User: How can a nanobody grip a site that mixes greasy side chains, acidic groups and exposed backbone? The target is a bacterial (S)-ureidoglycine aminohydrolase cupin domain-containing protein.

Target: MGAGLMEASRAGRPAELPSMPLPEEEILEGVPDARCLFTAESADEGASAGFWSCDVGRYEFYFGYDEFVYLVEGELTVTEGERTFEMRPGDTAHFPQGCTTIWHVTKKMTKYFVARAPYDEE

Starting nanobody, numbered sequentially: QVQLQESGGGLVQAGDSLRLSCTTSGSGIKVYTAGWFRQAPGEEREFGASILFWGGAYYADSVKGRFTISRDNAKNTVYLQMNSLKAEDTAVYYCAAFVVEIGYTEDGEEYWGQGTQVTVSS

The predicted pose of the binder on its target:
């Protein structure tokens, strides 16, 4: 990318991401075996990026921040209220700060995400 | 090196409110899960409330409806707003956090604060 200031690393995705357990209250069905590796953070700490993975199951997730997603592998549906959409590898999604979702993972998935710190919105 | 610092404890009357804060300091870290536990004299430490990086919050039955947990991810700070305090809420309140390092491929670790005393007189 930029000359002289590029931050590139071979520390990318390991074969198995570190464990990052979900609380029981978020698990509706299955054993999620959730895992997460934060790979980078902006200099002002306002944005974080990384990989997150989860096994087959259903869970409830509230987005207390703004998140952009690219699905690397797996299959899932995400429901917000009465809206449901599917994700397959190569798909992208945006979860605005404040949304509440139900995730139904039908094939073990991995996403790349960029999360933006909460902002005041009136 | 990761450090958790609680603040906001004190002596109050039944019916009063207090707000506890817990700030996690350290270079290149993120707090995935954080929470508050409490221990009254002669009793085991018990769960009070917890909150995920994404913002999902969970409460013990004994405090539900009276306590609210929240977080500011940019400041790595977790708050516990305690309303309608009762004598039985008297305890040392401990902050705990599951902390990961950006780019680190091994599992994160659980850290605990030193505790802050909350005393509620009738």
């Amino acid at each position: 990318m930029g000359a002289g200031l590029m931050e590139a690393s071979r520390a990318g995705r390991p074969a198995e991401l570190p464990s990052m357990p979900l609380p029981e209250e978020e698990i509706l069905e299955g054993v999620p075996d959730a895992r997460c590796l934060f790979t980078a953070e902006s200099a002002d700490e306002g944005a974080s990026a990384g990989f997150w993975s989860c096994d087959v199951g259903r869970y409830e997730f509230y987005f207390g921040y703004d998140e952009f997603v690219y699905l690397v592998e797996g299959e899932l549906t995400v429901t917000e209220g009465e809206r449901t959409f599917e994700m397959r590898p190569g798909d992208t999604a945006h979860f605005p700060q404040g949304c509440t979702t139900i995730w139904h993972v039908t094939k073990k998935m991995t996403k790349y995400f960029v999360a933006r710190a909460p902002y005041d919105e009136e | 090196q990761v450090q958790l610092q609680e603040s906001g404890g004190g002596l109050v009357q039944a019916g009063d409110s207090l707000r506890l804060s817990c700030t996690t300091s350290g270079s290149g870290i993120k707090v995935y899960t954080a929470g508050w536990f409490r221990q009254a004299p002669g009793e085991e430490r018990e769960f009070g409330a917890s909150i995920l990086f994404w913002g999902g919050a969970y409460y013990a039955d004994s405090v539900k409806g009276r306590f609210t947990i929240s977080r500011d991810n940019a400041k790595n700070t977790v708050y516990l707003q305690m309303n309608s305090l009762k004598a039985e809420d008297t305890a040392v309140y401990y902050c705990a956090a599951f902390v990961v390092e950006i780019g680190y491929t091994e599992d994160g670790e659980e850290y605990w604060g030193q505790g802050t005393q909350v005393t509620v007189s009738s």

Reply: It has to cover nonpolar surface while giving buried polar groups new partners in place of water. All structures and binding effects here are computed predictions, not experimental measurements.

User: What do F53L, E101P and I102T do together?

Reply: In CDR2, F53 rests against target F38 and Y65. In CDR3, E101 has no steady partner, while I102 lies along target F38 through E41. Predicted affinity falls, so the starting design remains the incumbent. No reliable pose emerges to show which replacement is responsible.

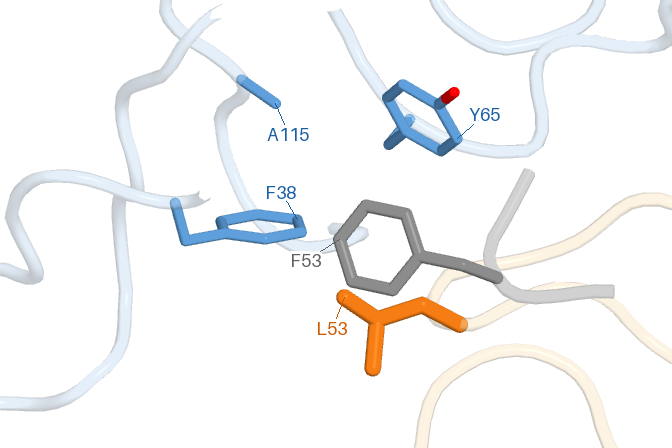
F53L near target F38, Y65 and A115, with the old side chain gray, the new one orange and target residues blue. The close-ups each come from a single predicted structure, whose polar contacts are dashed; the text follows the consensus of the predictions, so the two can differ.

User: What about Y58H?

Reply: This CDR2 tyrosine touches target P23, E25 and E26, hydrogen bonding to E26. The modelled interaction gets stronger, and this mutant becomes the incumbent. Histidine makes the same contacts, so they do not explain the gain.

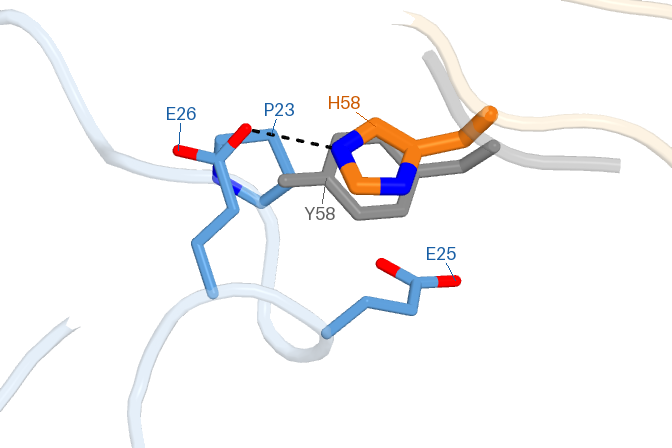
Y58H beside target P23, E25 and E26.

User: And K30N?

Reply: K30, in CDR1, leans on target F38, forms a salt bridge with E41 and hydrogen bonds to S48. The replacement is predicted to weaken binding greatly. The pose is uncertain, but asparagine probably lacks the reach and charge to pair with that glutamate.

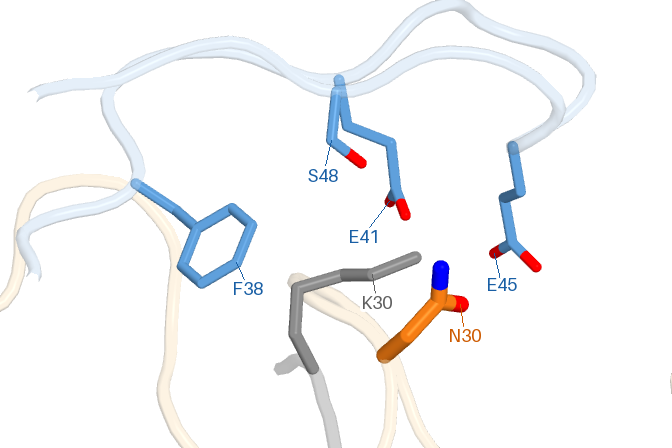
K30N with target F38, E41 and S48.

User: Does D107N change anything?

Reply: D107, in CDR3, hydrogen bonds to the backbone of target S19. Predicted affinity is essentially unchanged, and the incumbent keeps aspartate. Asparagine preserves the bond, suggesting that the charge is dispensable.

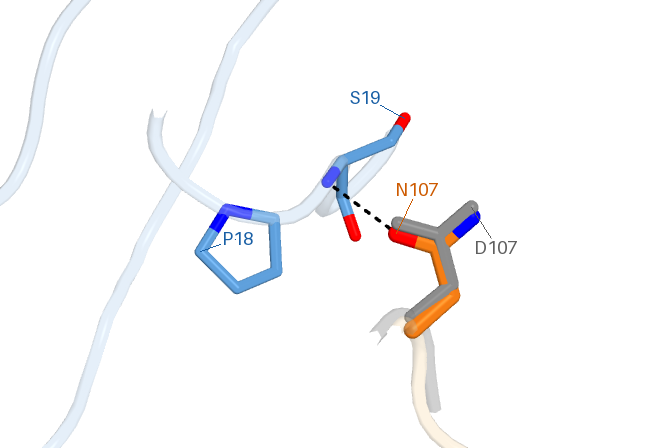
D107N beside target P18 and S19.

User: How do Y32W, W54M and Y104L fare?

Reply: Y32, in CDR1, touches target M20 and bonds to the M20 and P21 backbone. W54, in CDR2, contacts target W52 and F61 and bonds to G64 and E67. Y104, in CDR3, grazes target P18 and L37. The combination is computed to be unfavorable. W32 meets target M20 and F38 without the hydrogen bonds; M54 keeps target F61 and G64 but trades W52 and E67 for Y65; L104 stays peripheral. Losses at either 32 or 54 could be responsible.

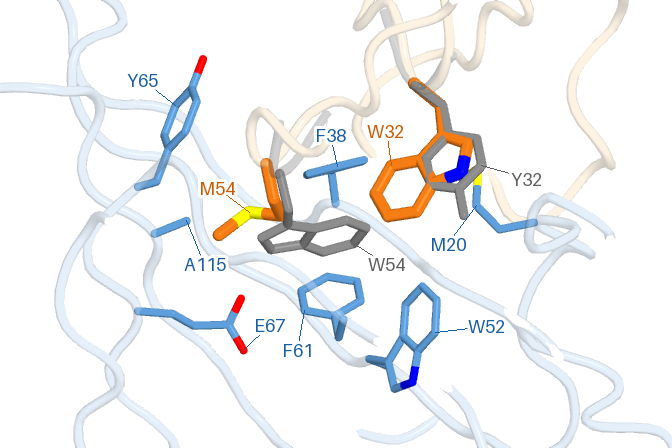
W54M and Y32W among target M20, F38, W52, F61 and Y65.

User: What if W54M comes with F53Y and T105F?

Reply: F53 and W54 sit against the target's aromatic rings, and T105, in CDR3, touches target P14. The modelled interaction gets much weaker. With no dependable pose, the cause remains unresolved.

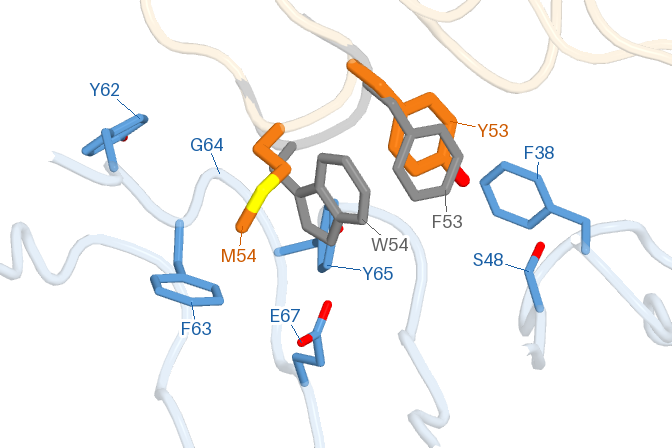
W54M and F53Y near target F38, G64 and Y65.

User: What happens with L52Y, G56S and F98Y?

Reply: In CDR2, L52 touches target P23, and G56 skims target E26 and Y62. In CDR3, F98 hardly reaches target S19. Predicted affinity rises sharply, and all three join H58 in the incumbent. Y52 covers target M20 as well as P23, S56 hydrogen bonds to target E26, and Y98 bonds to the target S19 backbone. Y32 also gains target C36 and F38, although W54 loses target E67 and V100 loses target F38. Broader packing and newly paired hydroxyls plausibly help, but no replacement can be credited alone.

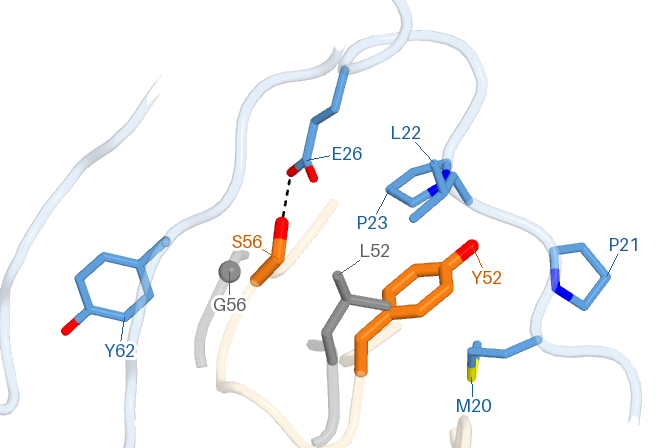
L52Y and G56S beside target M20, P23 and E26.

User: How about F53W, Y98L and E106D?

Reply: F53 now contacts target M20, C36, F38 and Y65. Y98 bonds to target S19, and E106, in CDR3, brushes target P18. This mutant is predicted to weaken binding. W53 meets target F38, Y65 and F113, D106 remains marginal, and L98 has no lasting contact. The missing hydroxyl at 98 may contribute.

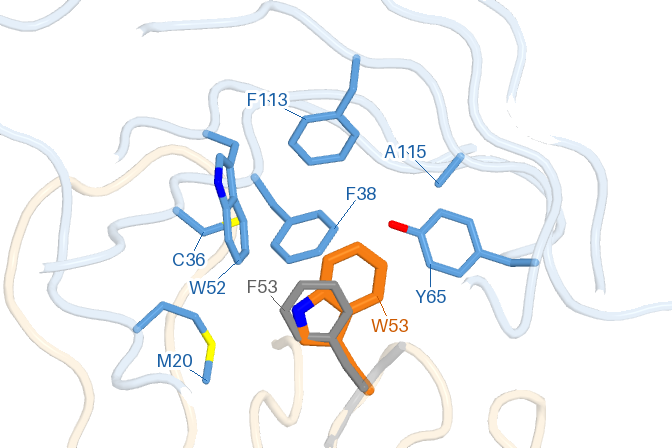
F53W among target M20, C36, F38, Y65 and F113.

User: What does W54L do?

Reply: The incumbent's W54 nestles against target M20, L22, P23, W52 and F61, with a main-chain hydrogen bond to G64. Predicted affinity falls steeply. Leucine keeps that bond but shifts to target F63 and Y65, while Y32 loses target C36 and F38. Leucine is probably too small to span the same patch.

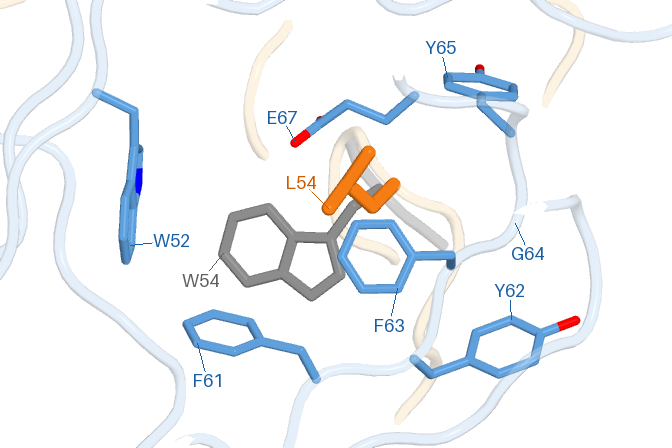
W54L near target W52, F61, F63, G64 and Y65.

User: And Y52W, Y98I and G103A?

Reply: Y52 covers target M20 and P23, Y98 bonds to target S19, and G103, in CDR3, pairs backbone to backbone with target F38. The set is computed to be strongly unfavorable. The new tryptophan touches target L22 and P23, I98 loses its partner, and A103 retains its bond. Y32 and F53 also lose contacts, so the damage may be spread across several positions.

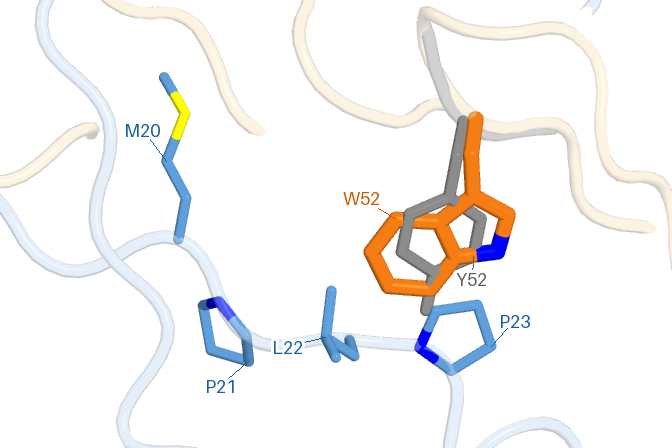
Y52W beside target M20, L22 and P23.

User: What does F53W do alone?

Reply: F53 lies against target M20, C36, F38 and Y65. The modelled interaction stays about level, so phenylalanine remains. Tryptophan gives up target M20 but adds target W52 and F113, apparently an even exchange. That points toward Y98L or E106D as the trouble in the earlier combination.

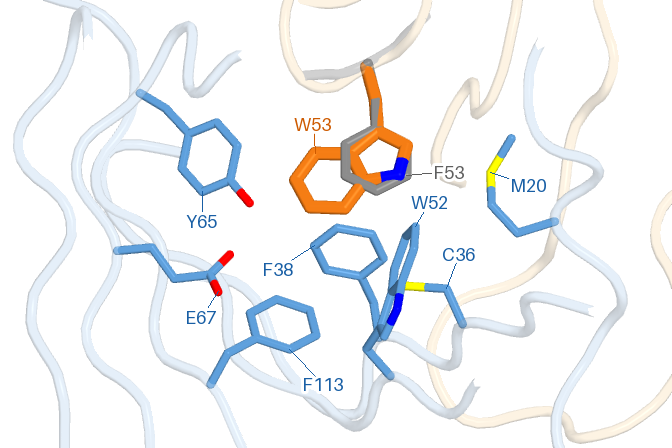
F53W with target C36, F38, W52, Y65 and F113.

User: What about D107L?

Reply: D107 hydrogen bonds to the target S19 backbone. The replacement is predicted to weaken binding severely. Leucine finds no steady contact, and Y98 also loses its bond to target S19. Since asparagine is tolerated, hydrogen bonding seems to matter here more than charge.

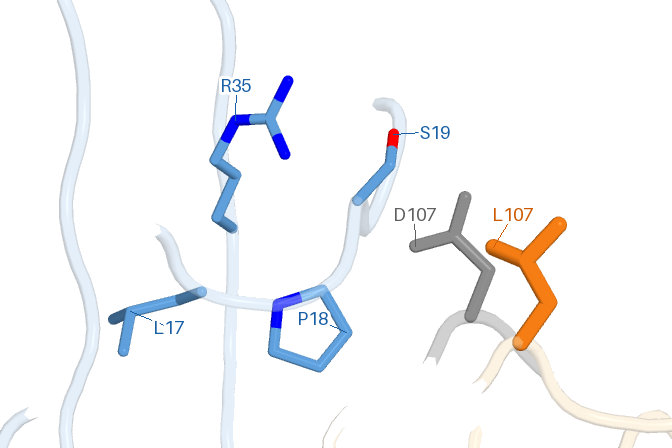
D107L near target P18, S19 and R35.

User: How do F53S, W54Y and T105E turn out?

Reply: F53 and W54 cover the nonpolar patch around target M20, and T105 touches target P14. Predicted affinity falls a long way. S53 only grazes target Y65. Y54 contacts target F61 and Y65 and bonds to E26 and G64, while E105 still meets target P14. Lost packing probably outweighs the added hydrogen bond.

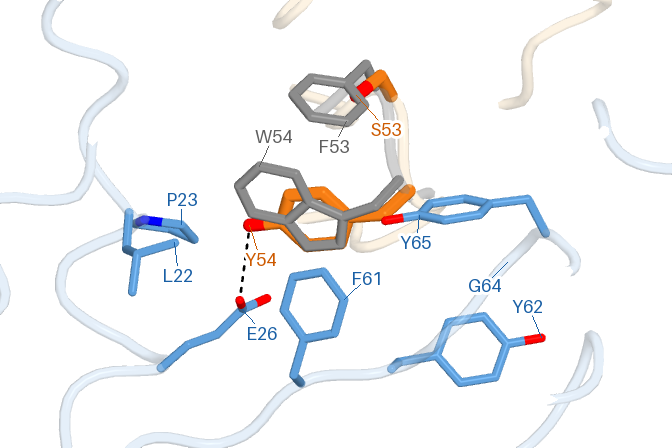
W54Y and F53S near target E26, F61, G64 and Y65.

User: And W54M by itself?

Reply: W54 bridges target M20, L22 and P23 to target W52 and F61. The modelled interaction gets far weaker. Methionine keeps the bond to target G64 but rests only on Y65, and neighboring Y52 and F53 lose contacts. Hydrophobicity alone seems no substitute for the broad indole ring.

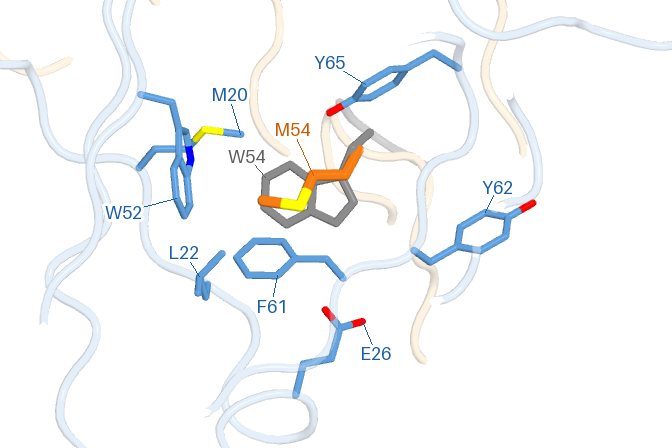
W54M among target M20, L22, W52, F61 and Y65.

User: What comes of Y52L, S56Q and D107Q?

Reply: Y52 covers target M20 and P23, while S56 and D107 bond to target E26 and S19, respectively. This mutant is computed to be highly unfavorable. L52 keeps only target P23, and Q56 touches target E26 and Y62 without a hydrogen bond. Q107 retains its bond and lies against target P18 and S19, making the CDR2 replacements the likelier cause.

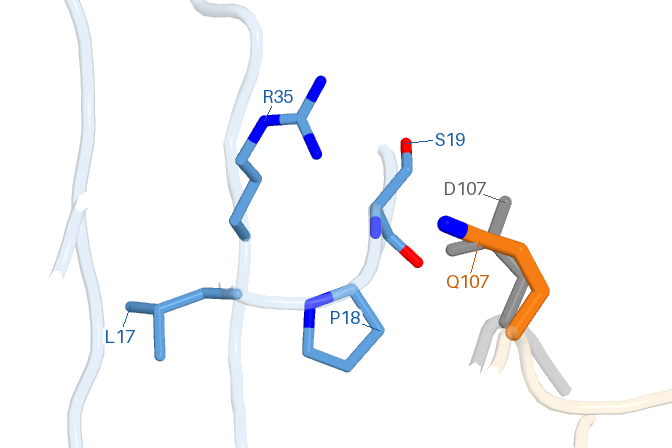
D107Q beside target P18 and S19.

User: What about Y98R?

Reply: Y98 hydrogen bonds to the target S19 backbone. Predicted affinity falls sharply. Arginine finds no stable partner, F53 loses target C36, and V100 loses target P18. Tyrosine's rigid ring may position a polar group in a way that flexible arginine does not.

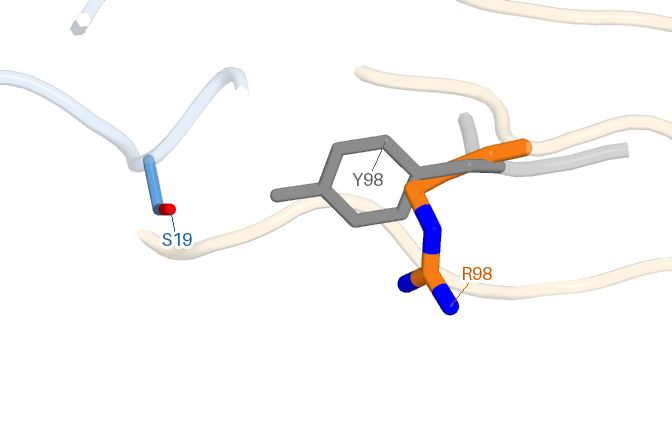
Y98R beside target S19.

User: Which design is best overall?

Reply: The incumbent carrying L52Y, G56S, Y58H and F98Y is predicted to bind far more strongly than the start, with moderate confidence in its modelled interface.

Final nanobody: QVQLQESGGGLVQAGDSLRLSCTTSGSGIKVYTAGWFRQAPGEEREFGASIYFWGSAHYADSVKGRFTISRDNAKNTVYLQMNSLKAEDTAVYYCAAYVVEIGYTEDGEEYWGQGTQVTVSS

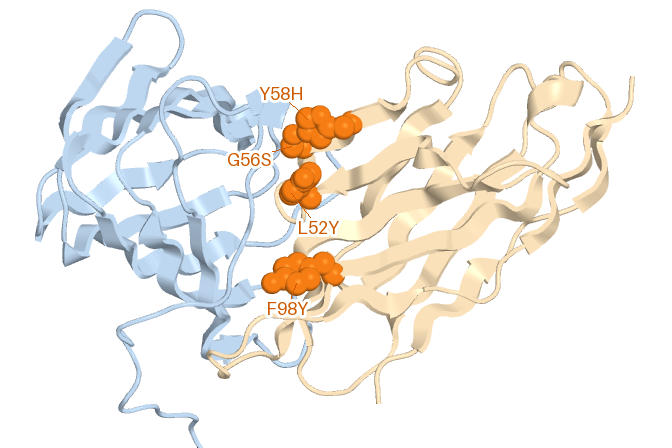
The final complex, with the target pale blue, the binder pale orange and side chains that differ from the start as orange spheres.

User: What does this target want from a binder?

Reply: The predictions favor an aromatic core of binder Y32, Y52, F53 and W54 over the patch around target M20, P23, F38 and F61. Position 54 prefers tryptophan, while 53 accepts phenylalanine or tryptophan.

Around that core, they favor lysine at 30 for target E41, histidine at 58 and serine at 56 for target E26, and tyrosine at 98 with aspartate or asparagine at 107 for the target S19 backbone. Support for Y52 and S56 comes only from combined replacements. I102 and G103 line the target strand at F38, though neither is tested alone.

The predictions argue against removing the long, charged side chain at 30, putting leucine or methionine at 54, or giving up the hydrogen bonds at 98 and 107.